The surface this binder covers is a stretch of helices, with small alanines and glycines and a few valines in the middle and charged side chains around the rim. It belongs to a DUF2383 domain-containing protein from unclassified Elusimicrobiota, and the binder is a 92-residue minibinder. All structures and binding effects here are computed, and would take experiments to confirm.

Target: MTLKELIRAAISGEMEDISACKVDIVAFGAAPGGQKPAELYEKLIEEKRTRLLDLGRIFKEGTGFRQRAIPHARSLEASLRARAARAGAAAVVYADLMKVMNKPEFKAVMKALSERERAVYAEVKAMQAELKKD

Starting binder: KKSLYSFFKSKSSKSGEDAALLFAYLRLLMAFVRKKFGLSSDSSDDSISSLALSVSVSDFKSYLKENEGEIFDDEDIDDIVDFLKDFKKYAS

Folding the sequences together gives this model.
């Protein structure tokens, strides 16, 4: 697996995440218990758009967003589970990128992204747990 | 010869599969194999694929709980372990 392949996988995953967040906001934002997750998803969309611009500058890759054909989750609970799983996956990919990059400033960016995705995982799992406390 | 990467490409091309998740699972299994066998970061993907067939599912599960339990719960770990089980079937 080449560095270019890792970078392209990370960028594609971010675009999929943005797409999934958007459709799940529409599907669940007005549902019972959906407001807090939808607020997080809005924040994540903006955060990930900024991240794509940064990745485009670092790797000189095209990062123009196009909505992916992703159906909304089957339920709010499934949406939260998918977001946690995606955050865990992103944390793994950014940790790999950190290991293979040679410039300290780029390693630091990848480390920070990996740590941010670990924090997102924890936040989503807390929301998942709150939803199950009926 | 069937490799981890060819398995990943085959599995991720199927309807309903999440390529981003499968890619992370591939990277986790490769990291486990490298650690278990003391391999350098420049070890070939083919040698890692061969060694992945020899590792136990229970050892990989323990590795994930020890090293990734902060970002993967038990359901996630079961999904990641299934990636190894499915690879063993694919390559057997």
């Amino acid at each position: 697996m080449t560095l270019k392949e890792l970078i392209r996988a990370a960028i594609s995953g971010e675009m999929e995440d943005i797409s999934a967040c958007k459709v799940d906001i529409v599907a669940f934002g007005a549902a019972p218990g959906g407001q807090k997750p939808a607020e997080l998803y809005e924040k994540l969309i903006e955060e990930k758009r900024t991240r794509l611009l940064d990745l485009g500058r670092i790797f000189k890759e095209g990062t123009g967003f196009r909505q992916r054909a992703i159906p909304h989750a089957r339920s709010l609970e499934a949406s939260l589970r998918a977001r946690a799983a995606r955050a865990g996956a992103a944390a793994v990919v950014y940790a790999d990128l950190m290991k293979v990059m040679n410039k300290p400033e780029f390693k630091a960016v990848m480390k920070a992204l990996s740590e941010r995705e670990r924090a997102v995982y924890a936040e989503v799992k807390a929301m998942q747990a709150e939803l199950k406390k009926d | 010869k069937k490799s981890l990467y060819s398995f990943f490409k085959s599995k991720s091309s199927k309807s309903g599969e999440d390529a981003a998740l499968l890619f992370a699972y591939l990277r986790l299994l490769m990291a486990f194999v490298r650690k278990k066998f003391g391999l350098s970061s420049d070890s070939s993907d083919d040698s890692i694929s061969s060694l992945a067939l020899s590792v136990s599912v229970s050892d990989f599960k323990s590795y994930l709980k020890e090293n990734e339990g902060e970002i993967f719960d038990d359901e996630d770990i079961d999904d990641i372990v299934d990636f190894l089980k499915d690879f063993k079937k694919y390559a057997s």

The binder lays its second helix across target residues including L6, A89 and V92, while a later loop and its fifth helix meet the target's R81, R118 and Y121. Each mutant is built on the working design, the best so far, and compared with it. Swaps are always in the binder, and the residues they touch are always the target's.

The first mutant is A24S/E70Y/I71L. A24 sits against A89 and V92, E70 grazes R118 and Y121, and I71 rests on G88, R118 and Y121. This variant shows far poorer predicted binding. No reliable placement emerges, so there are no new contacts to read, though serine's hydroxyl may suit that nonpolar spot badly.

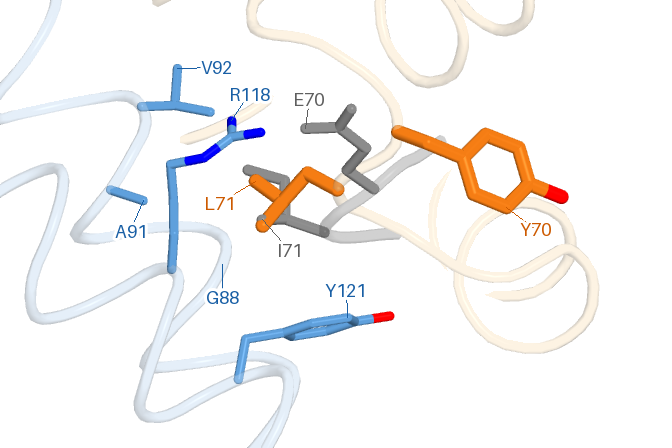
I71L and E70Y near the target's G88, R118 and Y121, with old side chains gray, new ones orange and target residues blue. Throughout, dashed lines are the polar contacts of just the one model drawn; the description keeps to bonds found in a majority of the models.

Next is A20E/R27Q/F72R. A20 touches R86, R27 lies on L6 and salt-bridges D96, and F72 covers G88 and V92. When these swaps are modeled, the complex is strongly destabilized, with no dependable pose. Giving up a salt bridge and putting charge on a greasy patch could both hurt.

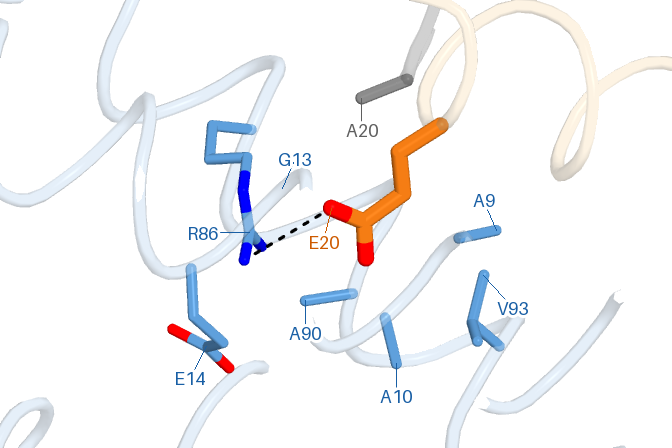
A20E by the target's G13, E14 and R86.

In D18Q/L21V/E75N, D18 and E75 pair with R86 and R81, and L21 leans on A85 and R86. Relative to the working design, this is a poorer predicted binder. Neither amide holds a steady contact, the shorter valine only brushes the target, and binder D76 loses R81 too. Together, these losses probably loosen the hold on the arginines.

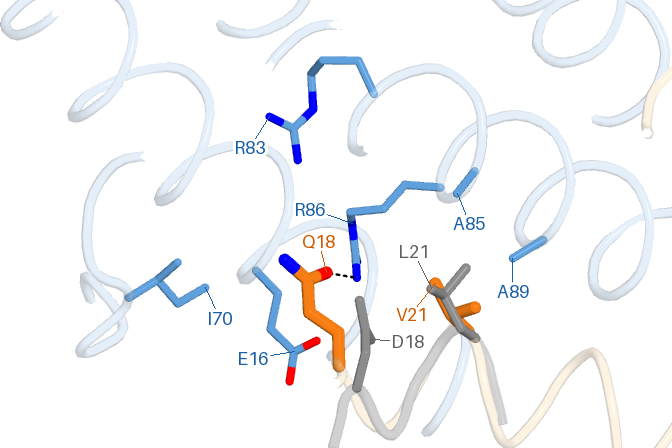
L21V and D18Q near the target's E16, A85 and R86.

Y5F/L21F/D45S changes L21, against A85 and R86, along with Y5, which rests on M1, and D45, which skims it. Predicted binding is much poorer. The binder finds no convincing position, leaving the cause open.

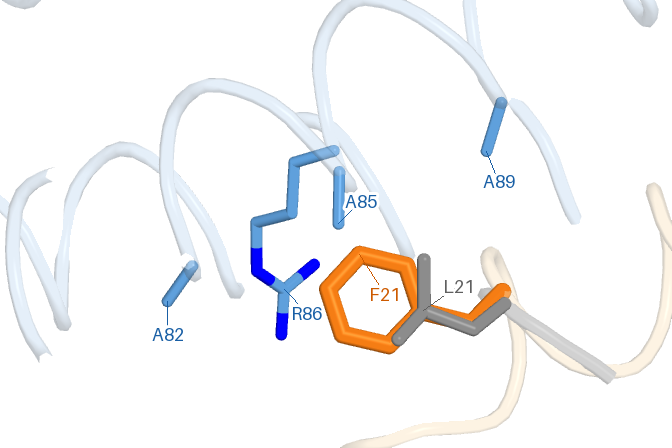
L21F beside the target's A85, R86 and A89.

A20G/A24G/E75K replaces the second-helix alanines facing R86, A89 and V92, and the glutamate paired with R81. The modeled complex is stabilized, and this becomes the working design. G20 makes a backbone hydrogen bond to E16, G24 lightly touches A89, V92 and V93, and K75 lies along R81 without a salt bridge. Glycine usually costs helix stability, but here it may let the helices sit closer.

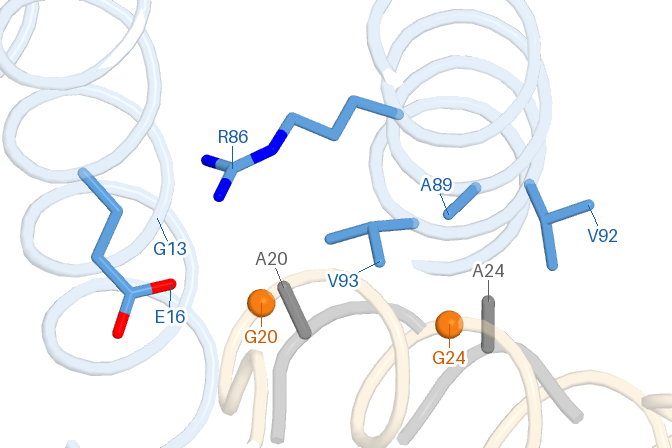
A20G and A24G facing the target's E16, R86, A89 and V92.

Y5R/L21F/L28W alters the residues resting on M1, A85 and V92, respectively. It makes a far poorer predicted binder, without a trustworthy pose. The larger rings may crowd the second helix off the target.

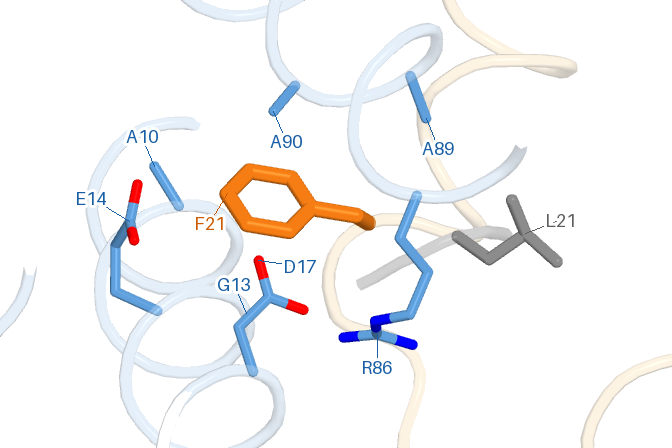
L21F with the target's G13, R86 and A89.

In D18N/F23A/F72Y, D18 pairs with R86, F23 spans M1, L6, A9 and V93, and F72 covers G88, A89 and V92. Predicted binding is about unchanged, so the swaps are not kept. N18 hydrogen-bonds to D17 and R86, and Y72 to the backbone of G88 and A89. A23 makes little contact, but the binder's Y5 and F8 gain E5 and M1, perhaps compensating.

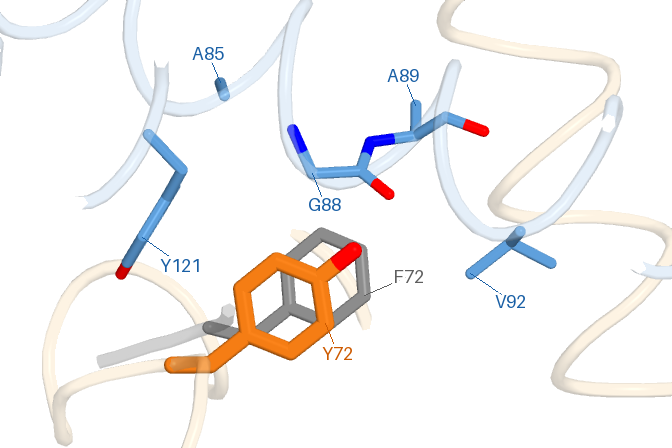
F72Y by the target's G88, A89 and Y121.

L21N/D45N/E70L changes the leucine on A85 and residues that graze M1, R118 and Y121. In the model, the complex is sharply destabilized and its arrangement uncertain. Asparagine may be a poor partner for the methyl group of A85.

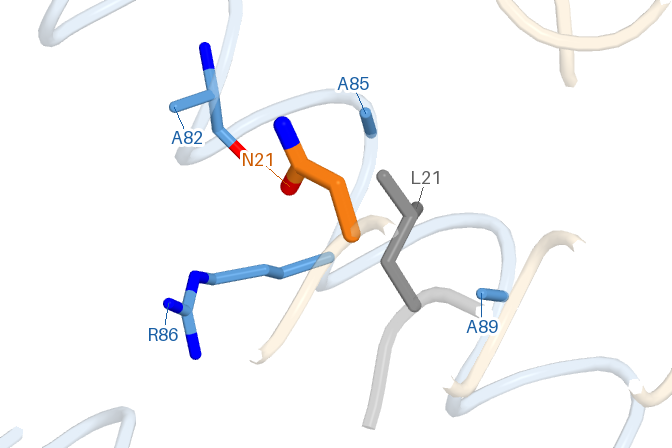
L21N near the target's A85, R86 and A89.

A19K/R27K/I71K puts lysine where A19 brushes E16, R27 meets L6 and D96, and I71 touches G88, R118 and Y121. The result is a much poorer predicted binder. K19 and K27 form salt bridges to E16 and D96, but K71 brings positive charge near R118, and binder E68 loses its pairing there. Repulsion may be part of the cost.

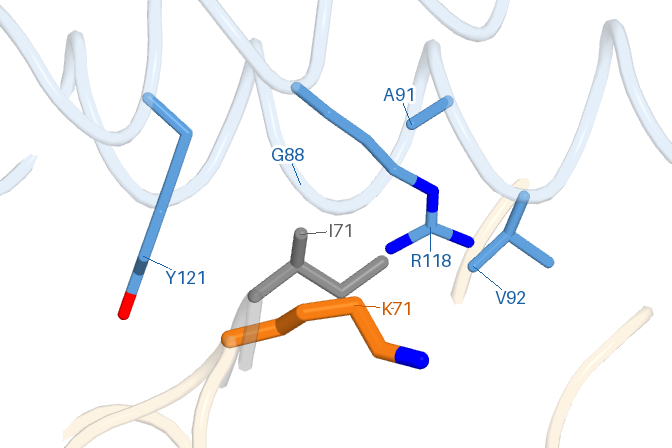
I71K near the target's G88, R118 and Y121.

In D18S/D45E/D76F, D18 and D76 pair with R86 and R81, while D45 skims M1. The variant shows far poorer predicted binding. No firm pose is found; removing both acidic partners of the arginines is a possible reason.

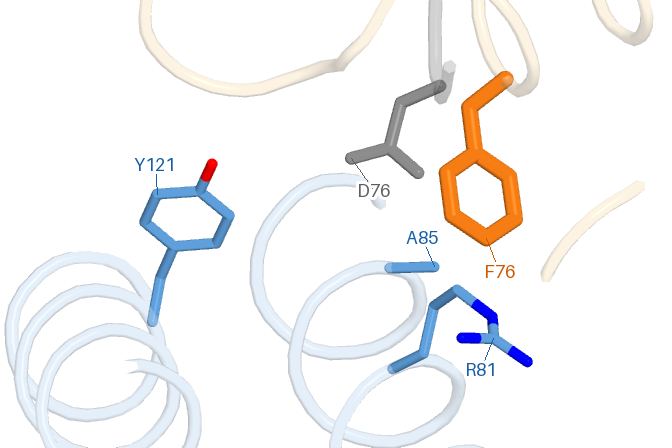
D76F among the target's R81, A85 and Y121.

Y5L/D18Y/G20R replaces Y5 on M1, D18 on R86, and the glycine bonded to E16. The modeled complex is heavily destabilized. L5 keeps M1 and Y18 hardly engages. R20 reaches A9, G13 and V93 and salt-bridges E14 and D17, but also approaches the positive K48 and R86. Binder F23 and R27 lose V93 and L6, suggesting that the arginine displaces its own helix.

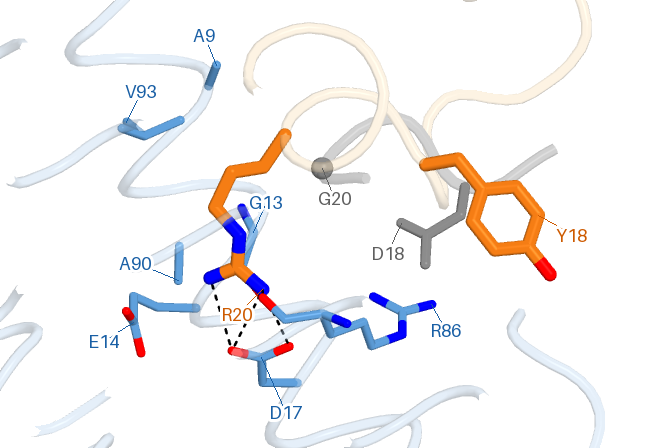
G20R and D18Y near the target's G13, E14, D17 and R86.

In L21F/F23Y/D79E, L21 touches A85, F23 spans M1, L6, A9 and V93, and D79 grazes R81. This is a far poorer predicted binder, with no credible placement. Every mutant carrying L21F has gone this way, which hints at too much bulk, though the swap is never tested alone.

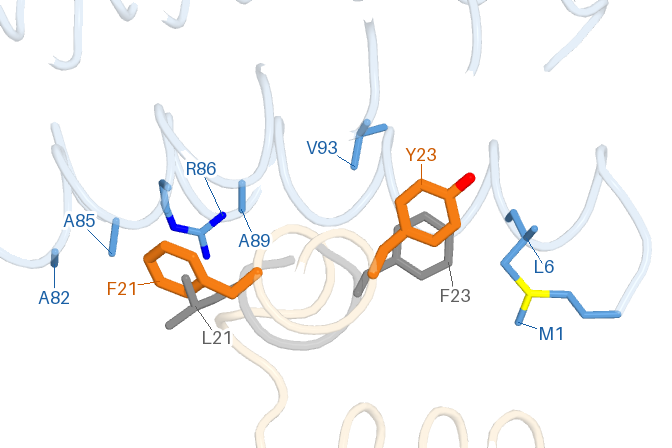
F23Y and L21F by the target's L6, A85 and V93.

A19H/R27Y/D79V changes R27, on L6 and D96, and the light contacts with E16 and R81. Predicted binding drops steeply. Y27 lies across L6, V92 and V93 and hydrogen-bonds to D96, while H19 and V79 hold nothing steadily. The lost salt bridge may matter, although lysine kept it in another mutant that also fared badly.

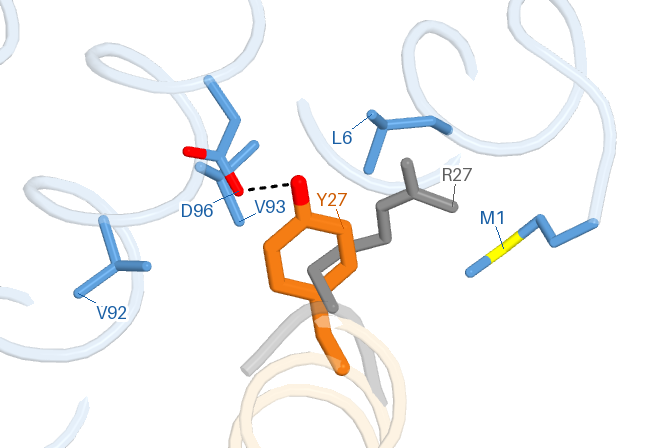
R27Y among the target's L6, V92, V93 and D96.

F23A/K75E/D76E changes the ring spanning M1, L6, A9 and V93, plus the fifth-helix lysine and aspartate at R81. The modeled complex is stabilized, and all three swaps join the working design. E75 regains its salt bridge to R81. E76, one carbon longer than aspartate, touches A85, hydrogen-bonds to Y121 and pairs with K125, while the binder's Y5 and F8 again gain E5 and M1. Since F23A appeared in a neutral mutant, the glutamates are plausible contributors.

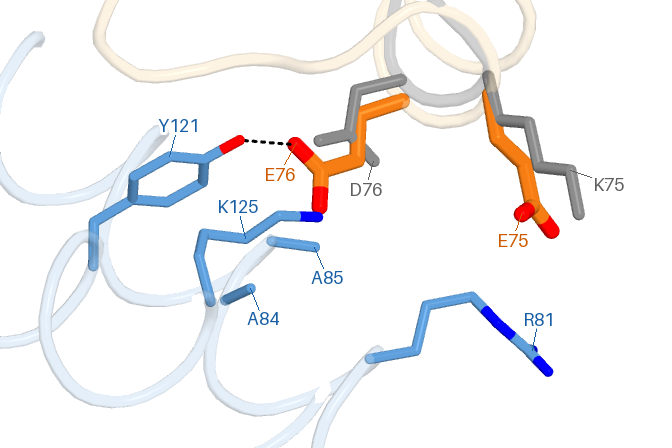
D76E and K75E near the target's R81, Y121 and K125.

In R27K/E68S/E75Q, R27 and E75 pair with D96 and R81, and E68 brushes R118. The swaps make a far poorer predicted binder, and the pose changes. K27 moves to A89 and V93, S68 grazes V92, and Q75 has no lasting partner. The lost salt bridges may have helped hold the binder in register.

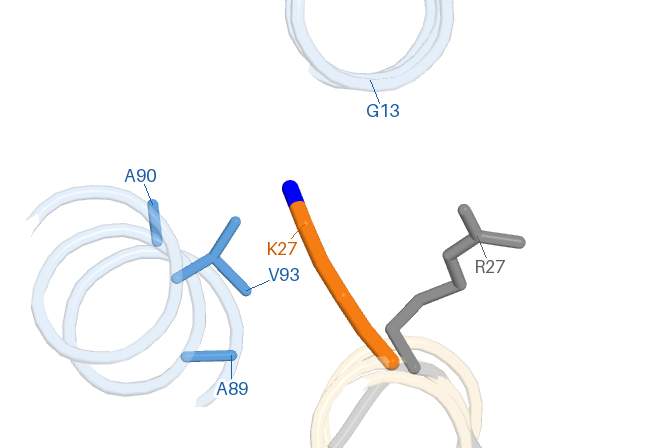
R27K by the target's A89 and V93, with the old binder laid onto the new pose.

E17G/G20A/E76D alters E17, which skims E16; G20, close to A9, G13, A89 and V93; and E76, on A85, Y121 and K125. The variant shows poorer predicted binding. G17 and A20 touch only lightly, and D76 keeps Y121 and K125, gaining R81 but losing A85. With two earlier swaps reversed, the added methyl at 20 or the shorter reach at 76 could be responsible.

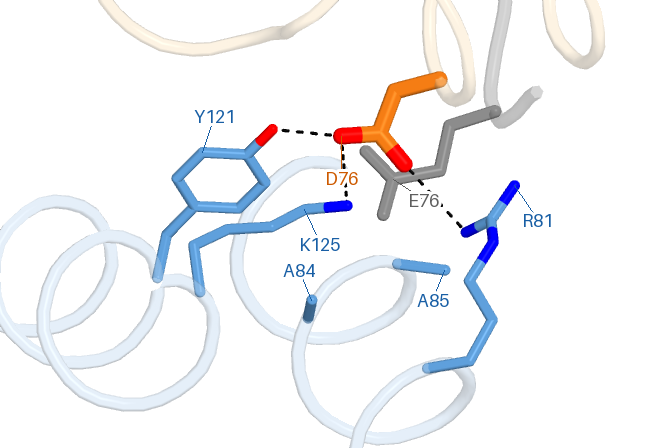
E76D among the target's R81, A85, Y121 and K125.

G20Y/D73R/E75Y replaces that same glycine near G13, along with the acids paired with K125 and R81. When modeled, the complex is greatly destabilized. Y20 hydrogen-bonds to E14 and Y94, and R73 and Y75 both reach Q128. However, both acids' salt bridges go, as does binder E76's to K125, and the new contacts apparently cannot make up for them.

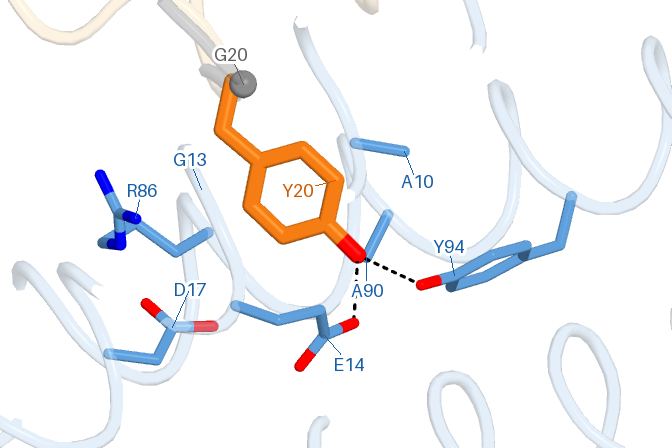
G20Y near the target's G13, E14 and Y94.

In D18E/E70Y/E76W, the original acids pair with R86, R118 and K125, respectively. This makes a much poorer predicted binder. E18 bonds to E16 through its backbone, Y70 only skims R118, and W76 lies on A85, G88 and A89. The salt bridges vanish and binder F72 loses A89 and V92, perhaps crowded by the tryptophan.

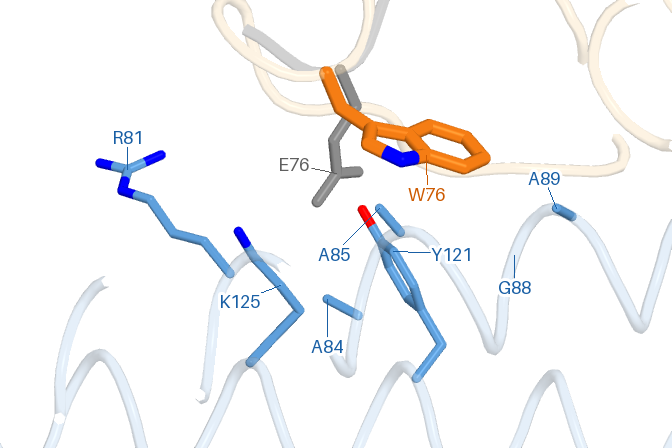
E76W by the target's A85, G88, A89 and K125.

D18W/E70N/I71D changes the acids paired with R86 and R118, and the isoleucine on G88 and R118. Predicted binding is essentially unchanged, and the working design stays. W18 spreads over the target's E16, A20, I70, R83 and R86, N70 makes only light contact, and D71 forms backbone hydrogen bonds to R118 and Y121. These gains may offset the lost salt bridges.

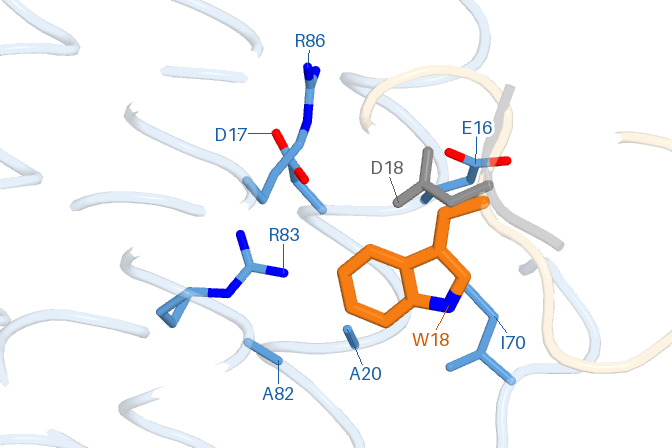
D18W among the target's E16, I70, R83 and R86.

The best design overall is therefore the start plus A20G/F23A/A24G/D76E, with E75 restored. It is predicted to bind far better than the starting binder, with a confidently modeled interface.

Final binder: KKSLYSFFKSKSSKSGEDAGLLAGYLRLLMAFVRKKFGLSSDSSDDSISSLALSVSVSDFKSYLKENEGEIFDDEEIDDIVDFLKDFKKYAS

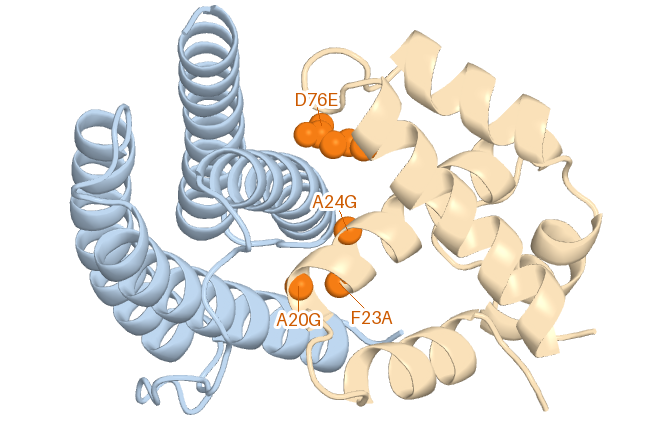
The final complex, with the target pale blue, the binder pale orange and side chains that differ from the start as orange spheres.

Since swaps always came in groups, the lessons for single positions are inferences. The predictions favor a low-profile second helix, with glycine at binder positions 20 and 24 and alanine sufficient at 23. Around it, L21, L28 and F72 give nonpolar cover to the target's A85, G88, A89 and V92, and Y5 and F8 cover its M1.

At the rim, they favor binder R27 against target D96, and acids facing the target's basic residues: D18 for R86, E70 for R118, E75 for R81, and D73 and E76 for K125, with E76 also bonding to Y121. There is some latitude, as mutants with asparagine or tryptophan at 18, lysine at 75, tyrosine at 72, or asparagine at 70 with aspartate at 71 hold up.

The modeled results argue against bulk at binder position 20, replacing L21 or R27, aromatic rings at 76, and positive charge at 71 to 73. On this surface, a large side chain that collects new contacts seldom comes with better predicted binding.